The target is an HRDC domain-containing protein from Flavobacteriaceae: LQQPGSFMMTEDHIYEVGGSDSIVSAGRSGGTDENLVKILKELRKNVAKKRGLAPYLVFQDPSLEDMALKYPVTIEELGNIHGVGEGKAKKYGQEFIDTISRYVEENDITR

The starting binder is a nanobody: DVQLVESGGGLVQPGGSLRLSCAASESISGIYFMAWYRQGPGEQRELVAVIFKNGITVYADSVKGRFTISRDNAKNMVYLLMSNLRPEDTAVYYCNRLRGRPWGQGTQVTVSS

Co-folded model of the target and the binder:
């Protein structure tokens, strides 16, 4: 194997053996933690309702799916999520990183 | 770990209702995700509903609109109100924190004519 950037770990993907489970990341089924996606969609609905916004104006589905792949636990990490910038991360992100942090801790997710 | 005891199961006809209870031995106010799972005959245990510390709920598609999870942190109780029950809801139901261990004995729900 020619390392680096290939065999054991990747920067934005966890290597799969046989095209299935990741060795480093837990909860992936094709790369995205579907239970976390469901949790984040309900959180988005709640945040959007409190702010009088349509849910997609908070975060779009691809952004939530990327969160369920990368498990951001800080505002900085959230700002690096697809479709999320520093502005949206600061504006809407605290409840999301709090929820993801608890999910990671309580489910023993390796990030 | 928090000890959790499930109760409230029973035999019910299709279309009926049951309310499951989960009594915790210690405070659950610090546990962010509480959940109900179920395991039907010969099946793997599946997640049915989750309730966040702040009251947000998530449901499996198969039970959405029929089941309601709630929690009472002051009484250290979690509930699952099940309505419009169907034969496929037949299972042993378990309460736990998300990915919690160990599992309790569960409470049997049987939906049958």
């Amino acid at each position: 194997l020619q390392q680096p950037g290939s065999f054991m770990m990747t920067e934005d993907h966890i290597y799969e053996v046989g095209g299935s489970d990741s060795i480093v990341s837990a909860g992936r089924s094709g790369g995205t933690d579907e239970n976390l996606v469901k949790i984040l969609k309900e959180l988005r609905k709640n945040v959007a309702k409190k702010r009088g916004l349509a849910p997609y104006l908070v975060f779009q589905d691809p952004s939530l799916e990327d969160m369920a792949l990368k498990y951001p636990v800080t505002i900085e990490e959230l700002g690096n999520i697809h479709g999320v910038g520093e502005g949206k991360a600061k504006k809407y992100g605290q409840e999301f990183i709090d929820t993801i942090s608890r999910y990671v801790e309580e489910n023993d997710i390796t990030r | 770990d928090v000890q959790l005891v499930e109760s409230g199961g029973g035999l019910v006809q299709p279309g009926g209702s049951l309310r499951l209870s989960c009594a915790a031995s210690e405070s659950i106010s610090g546990i962010y995700f509480m959940a109900w799972y179920r395991q039907g005959p010969g099946e793997q245990r599946e997640l049915v509903a989750v309730i966040f510390k702040n009251g947000i709920t998530v449901y499996a598609d198969s039970v959405k609109g029929r089941f309601t999870i709630s929690r009472d942190n002051a009484k250290n109780m979690v509930y699952l109100l099940m309505s419009n029950l169907r034969p496929e809801d037949t299972a042993v139901y378990y309460c736990n924190r998300l990915r919690g261990r160990p599992w309790g004995q569960g409470t049997q729900v049987t939906v049958s004519s």

The site is mostly helical, spanning the target's Asn35 to Asn46 and Thr99 to Asn107. Residues are numbered sequentially along each chain, not by an antibody scheme. All structures and binding outcomes here are computational predictions, and none has been measured experimentally.

In the binder, CDR1's Tyr32 packs on target Arg102 and makes a backbone hydrogen bond to Glu106, while CDR2's Ile56 rests on target Glu42, Leu43 and Asn46. Is Y32P+I56P expected to enhance or reduce affinity?

It is expected to reduce it greatly, and no reliable pose emerges. Proline restricts the backbone and lacks an amide hydrogen, so either edit could distort its loop.

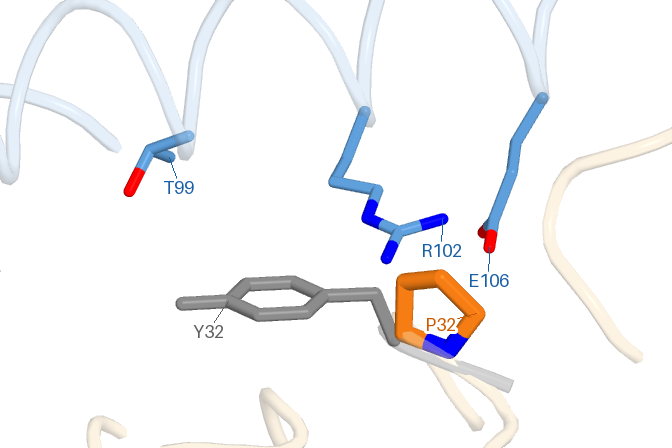
Y32P on the earlier pose near Arg102 and Glu106, with the old side chain gray, the new one orange and target residues blue. Here and below, any dashes link polar atoms that lie close in one sampled model; only those that persist from model to model count as bonds in the text.

The binder's Phe33 (CDR1) packs against target Ile39, Thr99, Arg102 and Tyr103, with a backbone hydrogen bond to Glu106. Its Leu98 (CDR3) also touches Tyr103. Can you tell whether F33R+L98V damages the interface?

Yes, predicted binding suffers badly, leaving the placement uncertain. A positive charge beside target Arg102 may be unwelcome, though the shorter valine could share the blame.

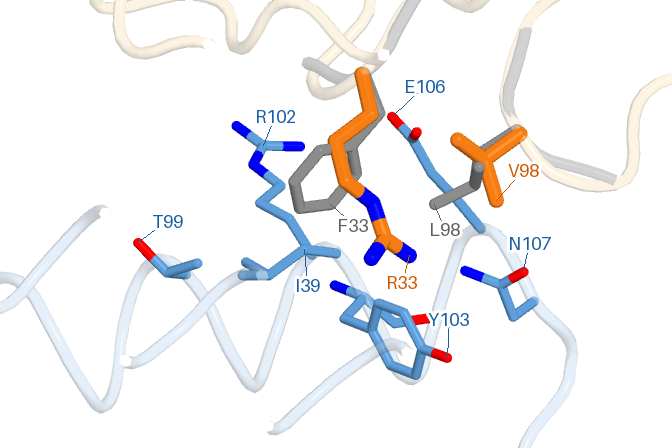
F33R+L98V on the earlier pose near target Ile39, Arg102 and Tyr103.

Binder Ile56 covers target Glu42, Leu43 and Asn46. If we make I56T, do we lose affinity?

Yes, predicted affinity falls. Threonine only grazes Glu42 and Asn46, and as the pose shifts, binder Arg99 trades its salt bridge with target Asp108 for one with target Asp33. The smaller, more polar side chain probably leaves Leu43 uncovered.

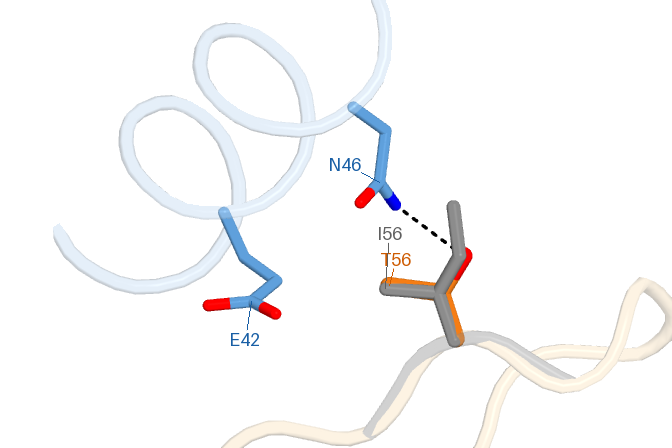
I56T near target Glu42 and Asn46, with the old binder laid onto the new pose.

Binder Phe33 sits among target Ile39, Thr99, Arg102 and Tyr103. Is F33Y expected to strengthen or weaken binding?

It is expected to weaken it sharply, with no dependable pose. Only a hydroxyl is added, which suggests the pocket lacks either room or a polar partner for it.

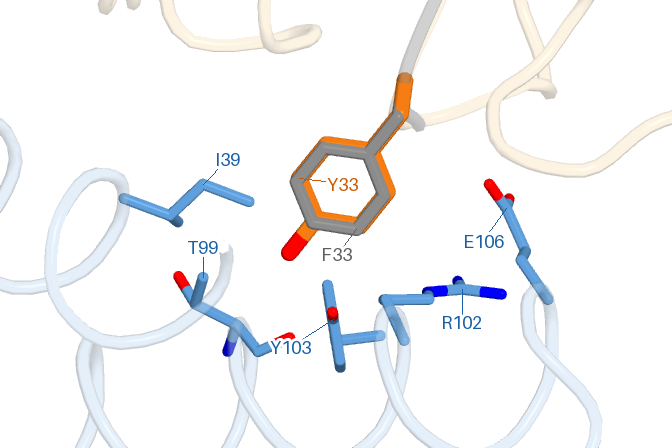
F33Y on the earlier pose near target Ile39, Thr99 and Tyr103.

Binder Tyr32 leans on target Arg102, and Phe33 occupies the adjoining pocket. Would you say Y32F+F33W harms the interface?

Yes, modeled binding suffers severely, and the binder finds no clear position. Tryptophan may be too bulky, but the loss of Tyr32's hydroxyl cannot be ruled out as a cause.

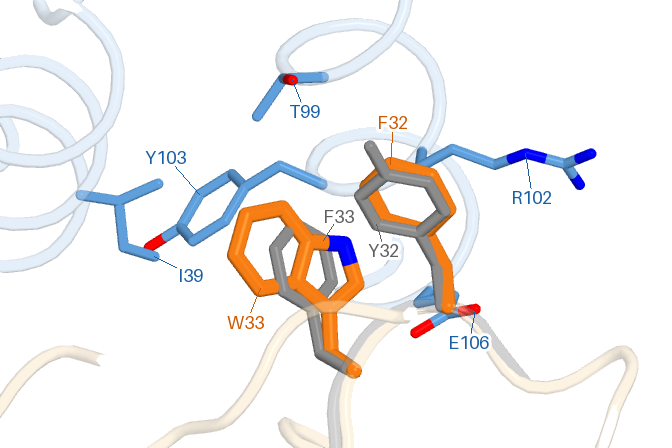
Y32F+F33W on the earlier pose near target Ile39, Arg102 and Glu106.

Binder Tyr32 meets target Arg102 and, through its backbone, Glu106. Does Y32L cost affinity?

Yes, predicted affinity drops steeply, and the pose becomes uncertain. Leucine can offer the same backbone bond, so tyrosine's side chain probably matters, perhaps as a flat surface for the arginine.

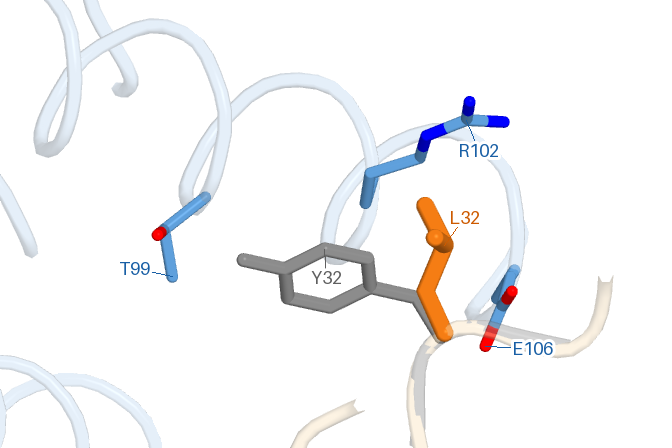
Y32L on the earlier pose near target Arg102 and Glu106.

Binder Leu98 packs on target Tyr103. Should we expect L98S to raise or lower affinity?

We should expect a large fall, with no convincing arrangement of the pair. Small, polar serine likely cannot replace the nonpolar contact with the ring.

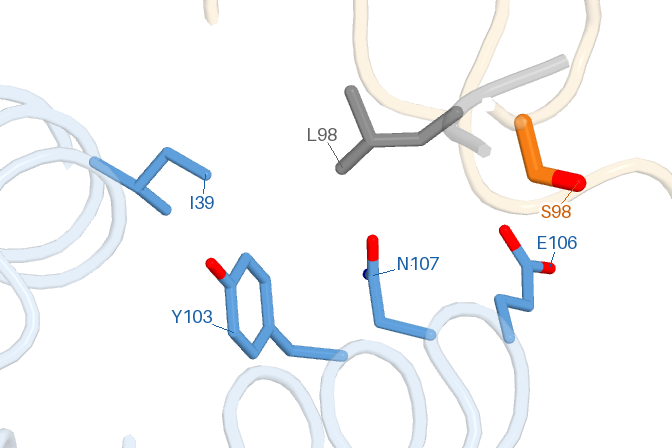
L98S on the earlier pose near target Ile39 and Tyr103.

L98G edits that same partner of target Tyr103. Can you tell whether it damages the interface?

Yes, predicted binding suffers, though less than with serine, and the pose is unresolved. Glycine has no side chain to pack and may loosen the loop.

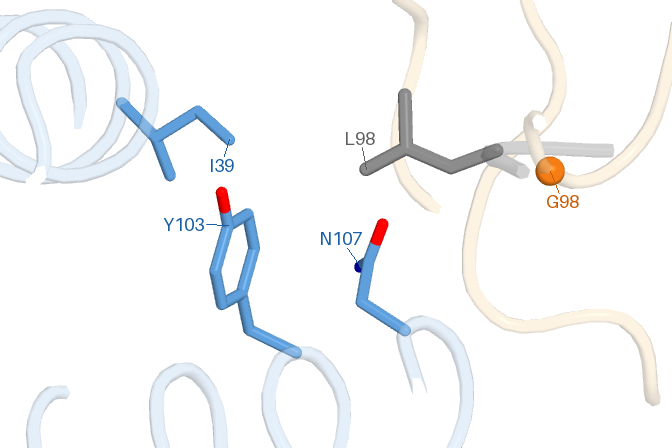
L98G on the earlier pose near target Tyr103 and Asn107.

Binder Phe33 lies in its pocket by target Tyr103, and Val58 (CDR2) touches target Lys38, Ile39 and Glu42. If we make F33N+V58Y, do we lose affinity?

Yes, the predicted loss is large, and no trustworthy pose remains. Asparagine may underfill the pocket, tyrosine may crowd the helix, or both.

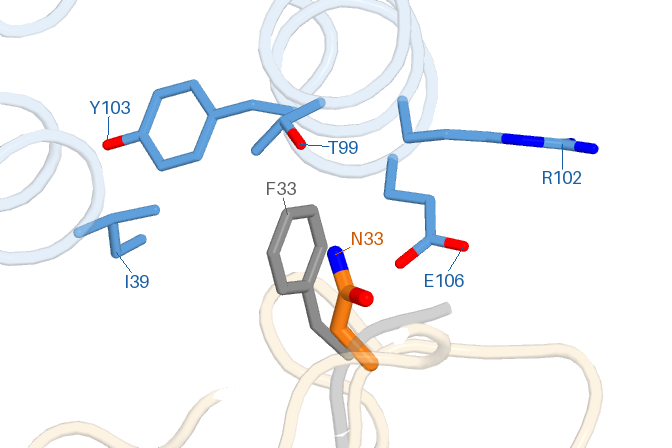
F33N on the earlier pose near target Ile39, Thr99 and Tyr103.

Binder Arg99 (CDR3) packs on target Asn107, hydrogen-bonds to its backbone and forms a salt bridge with Asp108, while Phe33 contacts both helical stretches. Is F33R+R99T expected to enhance or reduce affinity?

It is expected to reduce it markedly, without a settled pose. Both variants carrying F33R fare poorly, which casts suspicion on that edit without isolating it.

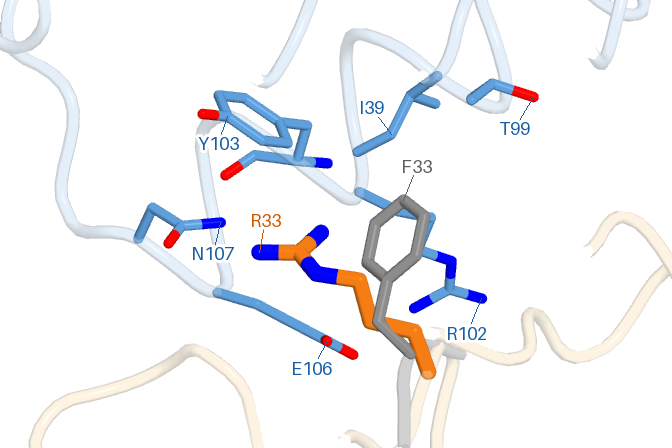
F33R on the earlier pose near target Ile39, Arg102 and Tyr103.

Binder Leu98 rests against target Tyr103. Would you say L98A harms the interface?

Yes, binding is expected to suffer. The binder adopts a different pose, with Ala98 against target Glu106 instead. A methyl group seems too short to hold Tyr103. The starting design remains the running best.

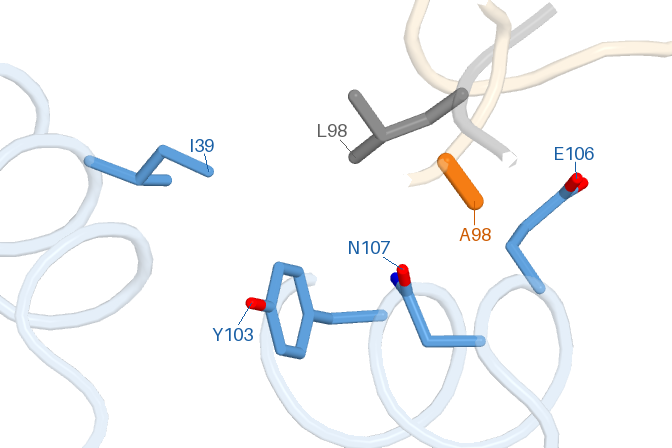
L98A near target Tyr103 and Glu106.

Binder Phe52 (CDR2) packs on target Ile39. Does F52L cost affinity?

No, predicted affinity rises, and this becomes the running best. Leucine still touches Ile39, while the pose shifts and binder Gly30 gains a backbone hydrogen bond to target Arg102. The smaller side chain may let CDR1 settle closer.

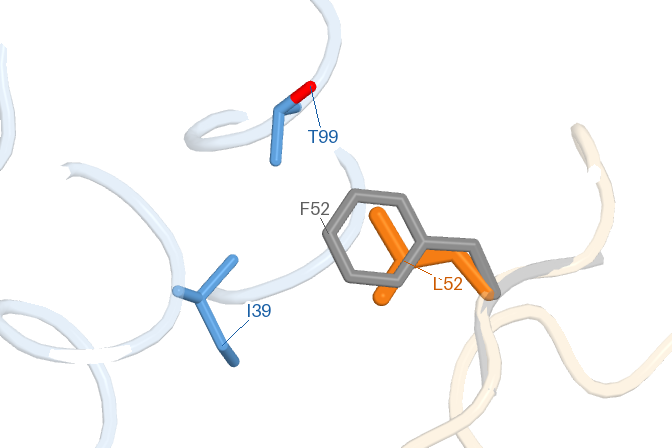
F52L near target Ile39 and Thr99, with the old binder laid onto the new pose.

Binder Gly30 (CDR1) now has that backbone bond to target Arg102, and Ile56 packs on target Glu42, Leu43 and Asn46. Should we expect G30H+I56L to raise or lower affinity?

We should expect a rise, and both edits join the running best. The pose shifts, but each position keeps its partners, so the contacts do not explain the gain. Leucine may fit the helix better, though neither edit is tried alone.

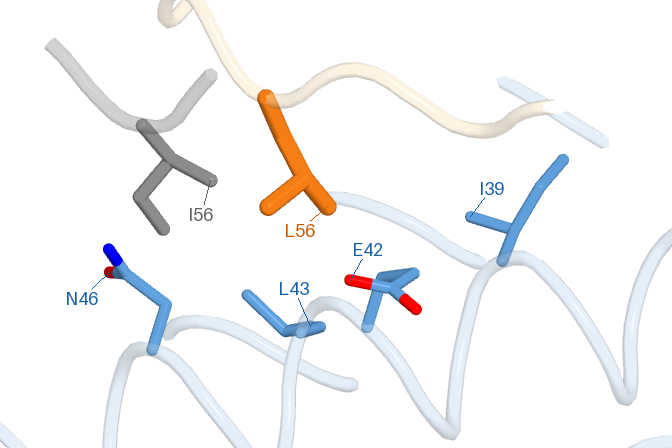
I56L near target Glu42, Leu43 and Asn46.

In the running best, binder Arg99 packs on target Asn107 and hydrogen-bonds to its backbone. Can you tell whether R99G damages the interface?

No, it is predicted to benefit binding, and the edit is kept. Glycine scarcely reaches Asn107, but in the shifted pose the binder's framework Leu47 packs on target Asn35, and its Arg97 hydrogen-bonds to the backbone of target Glu106. Removing a long side chain may free the binder to seat better.

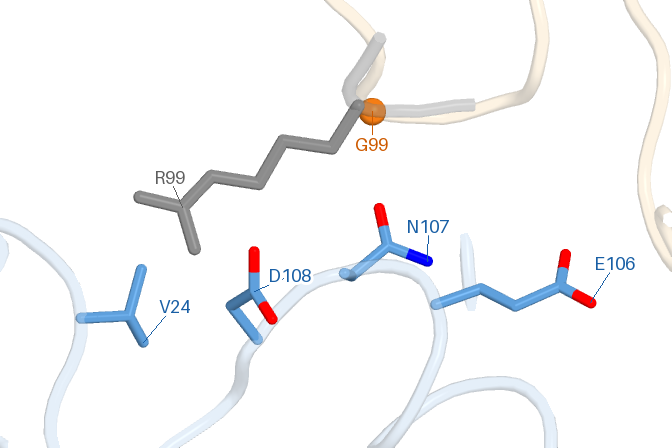
R99G near target Glu106, Asn107 and Asp108.

Binder Val58 touches target Lys38, Ile39 and Glu42, and Arg97 (CDR3) bonds to the target's Glu106 backbone. If we make V58I+R97G, do we lose affinity?

Yes, predicted affinity falls a long way, so the running best stands. Ile58 keeps Ile39 and Glu42 but loses Lys38, Gly97 makes no stable contact, and the shifted binder's Leu47 leaves target Asn35. Extra bulk at 58 or the missing arginine could be responsible.

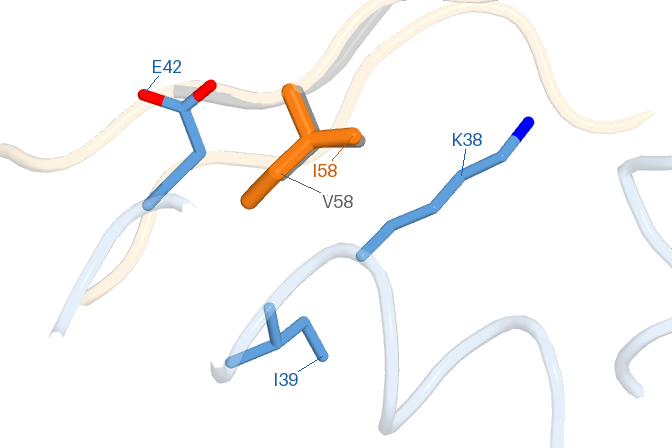
V58I near target Lys38, Ile39 and Glu42, with the old binder laid onto the new pose.

Binder Lys53 (CDR2) has no lasting contact with the target, and Leu98 packs on target Tyr103. Is K53L+L98M expected to strengthen or weaken binding?

It is expected to strengthen it, and both edits are kept. Met98 reaches target Ile39 as well as Tyr103, and with a shift in pose, binder Gly99 gains a backbone hydrogen bond to target Asn107. Methionine's longer reach is a plausible cause, although Leu53, still without a steady contact, could act indirectly.

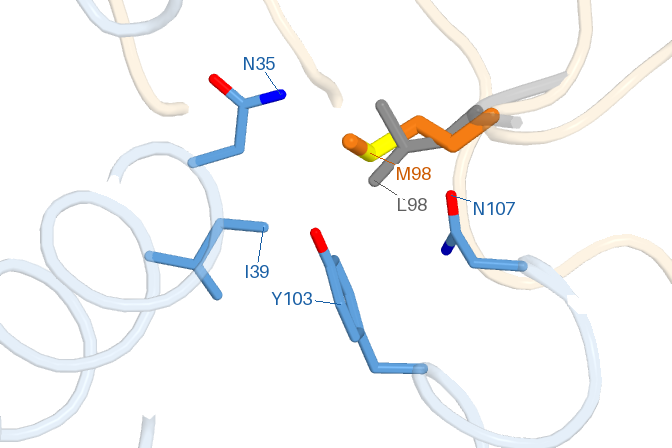
L98M near target Ile39, Tyr103 and Asn107, with the old binder laid onto the new pose.

The best design overall carries G30H+F52L+K53L+I56L+L98M+R99G and is predicted to bind far better than the start, with a confidently modeled interface: DVQLVESGGGLVQPGGSLRLSCAASESISHIYFMAWYRQGPGEQRELVAVILLNGLTVYADSVKGRFTISRDNAKNMVYLLMSNLRPEDTAVYYCNRMGGRPWGQGTQVTVSS

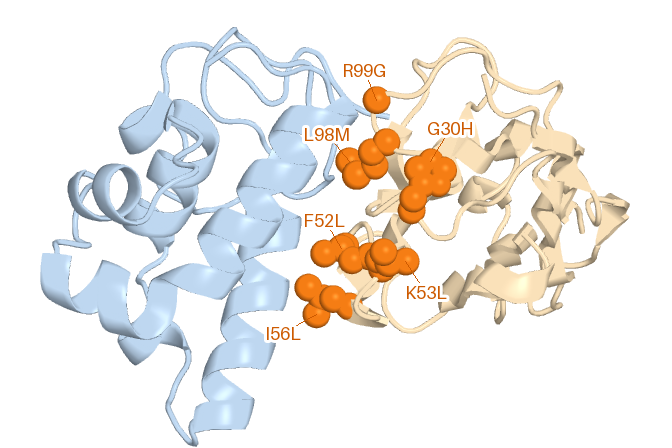
The whole final complex, with the target pale blue, the binder pale orange and side chains that differ from the start as orange spheres.

For this target, the predictions favor nonpolar cover over Ile39 and Tyr103, supplied by binder Phe33 and a long side chain such as methionine at 98. They favor binder Tyr32 against target Arg102, leucine at 56 over target Leu43, and a compact Val58 beside target Lys38. Leucine is preferred to phenylalanine at binder position 52, and glycine to arginine at 99.

Around this core, the favored model has backbone hydrogen bonds from binder positions 30, 32, 33 and 99 to target Arg102, Glu106 and Asn107. The binder's framework adds Leu47 against target Asn35, and salt bridges from Asp61 to target Lys38 and from Lys64 to target Glu42, although Lys64 also lies near the like-charged target Lys45.

The predictions argue against replacing binder Tyr32 or Phe33, placing small or polar residues at 56 or 98, and introducing the pair of prolines. Enlarging Val58 and removing Arg97 also look risky, but those edits appear only in combinations.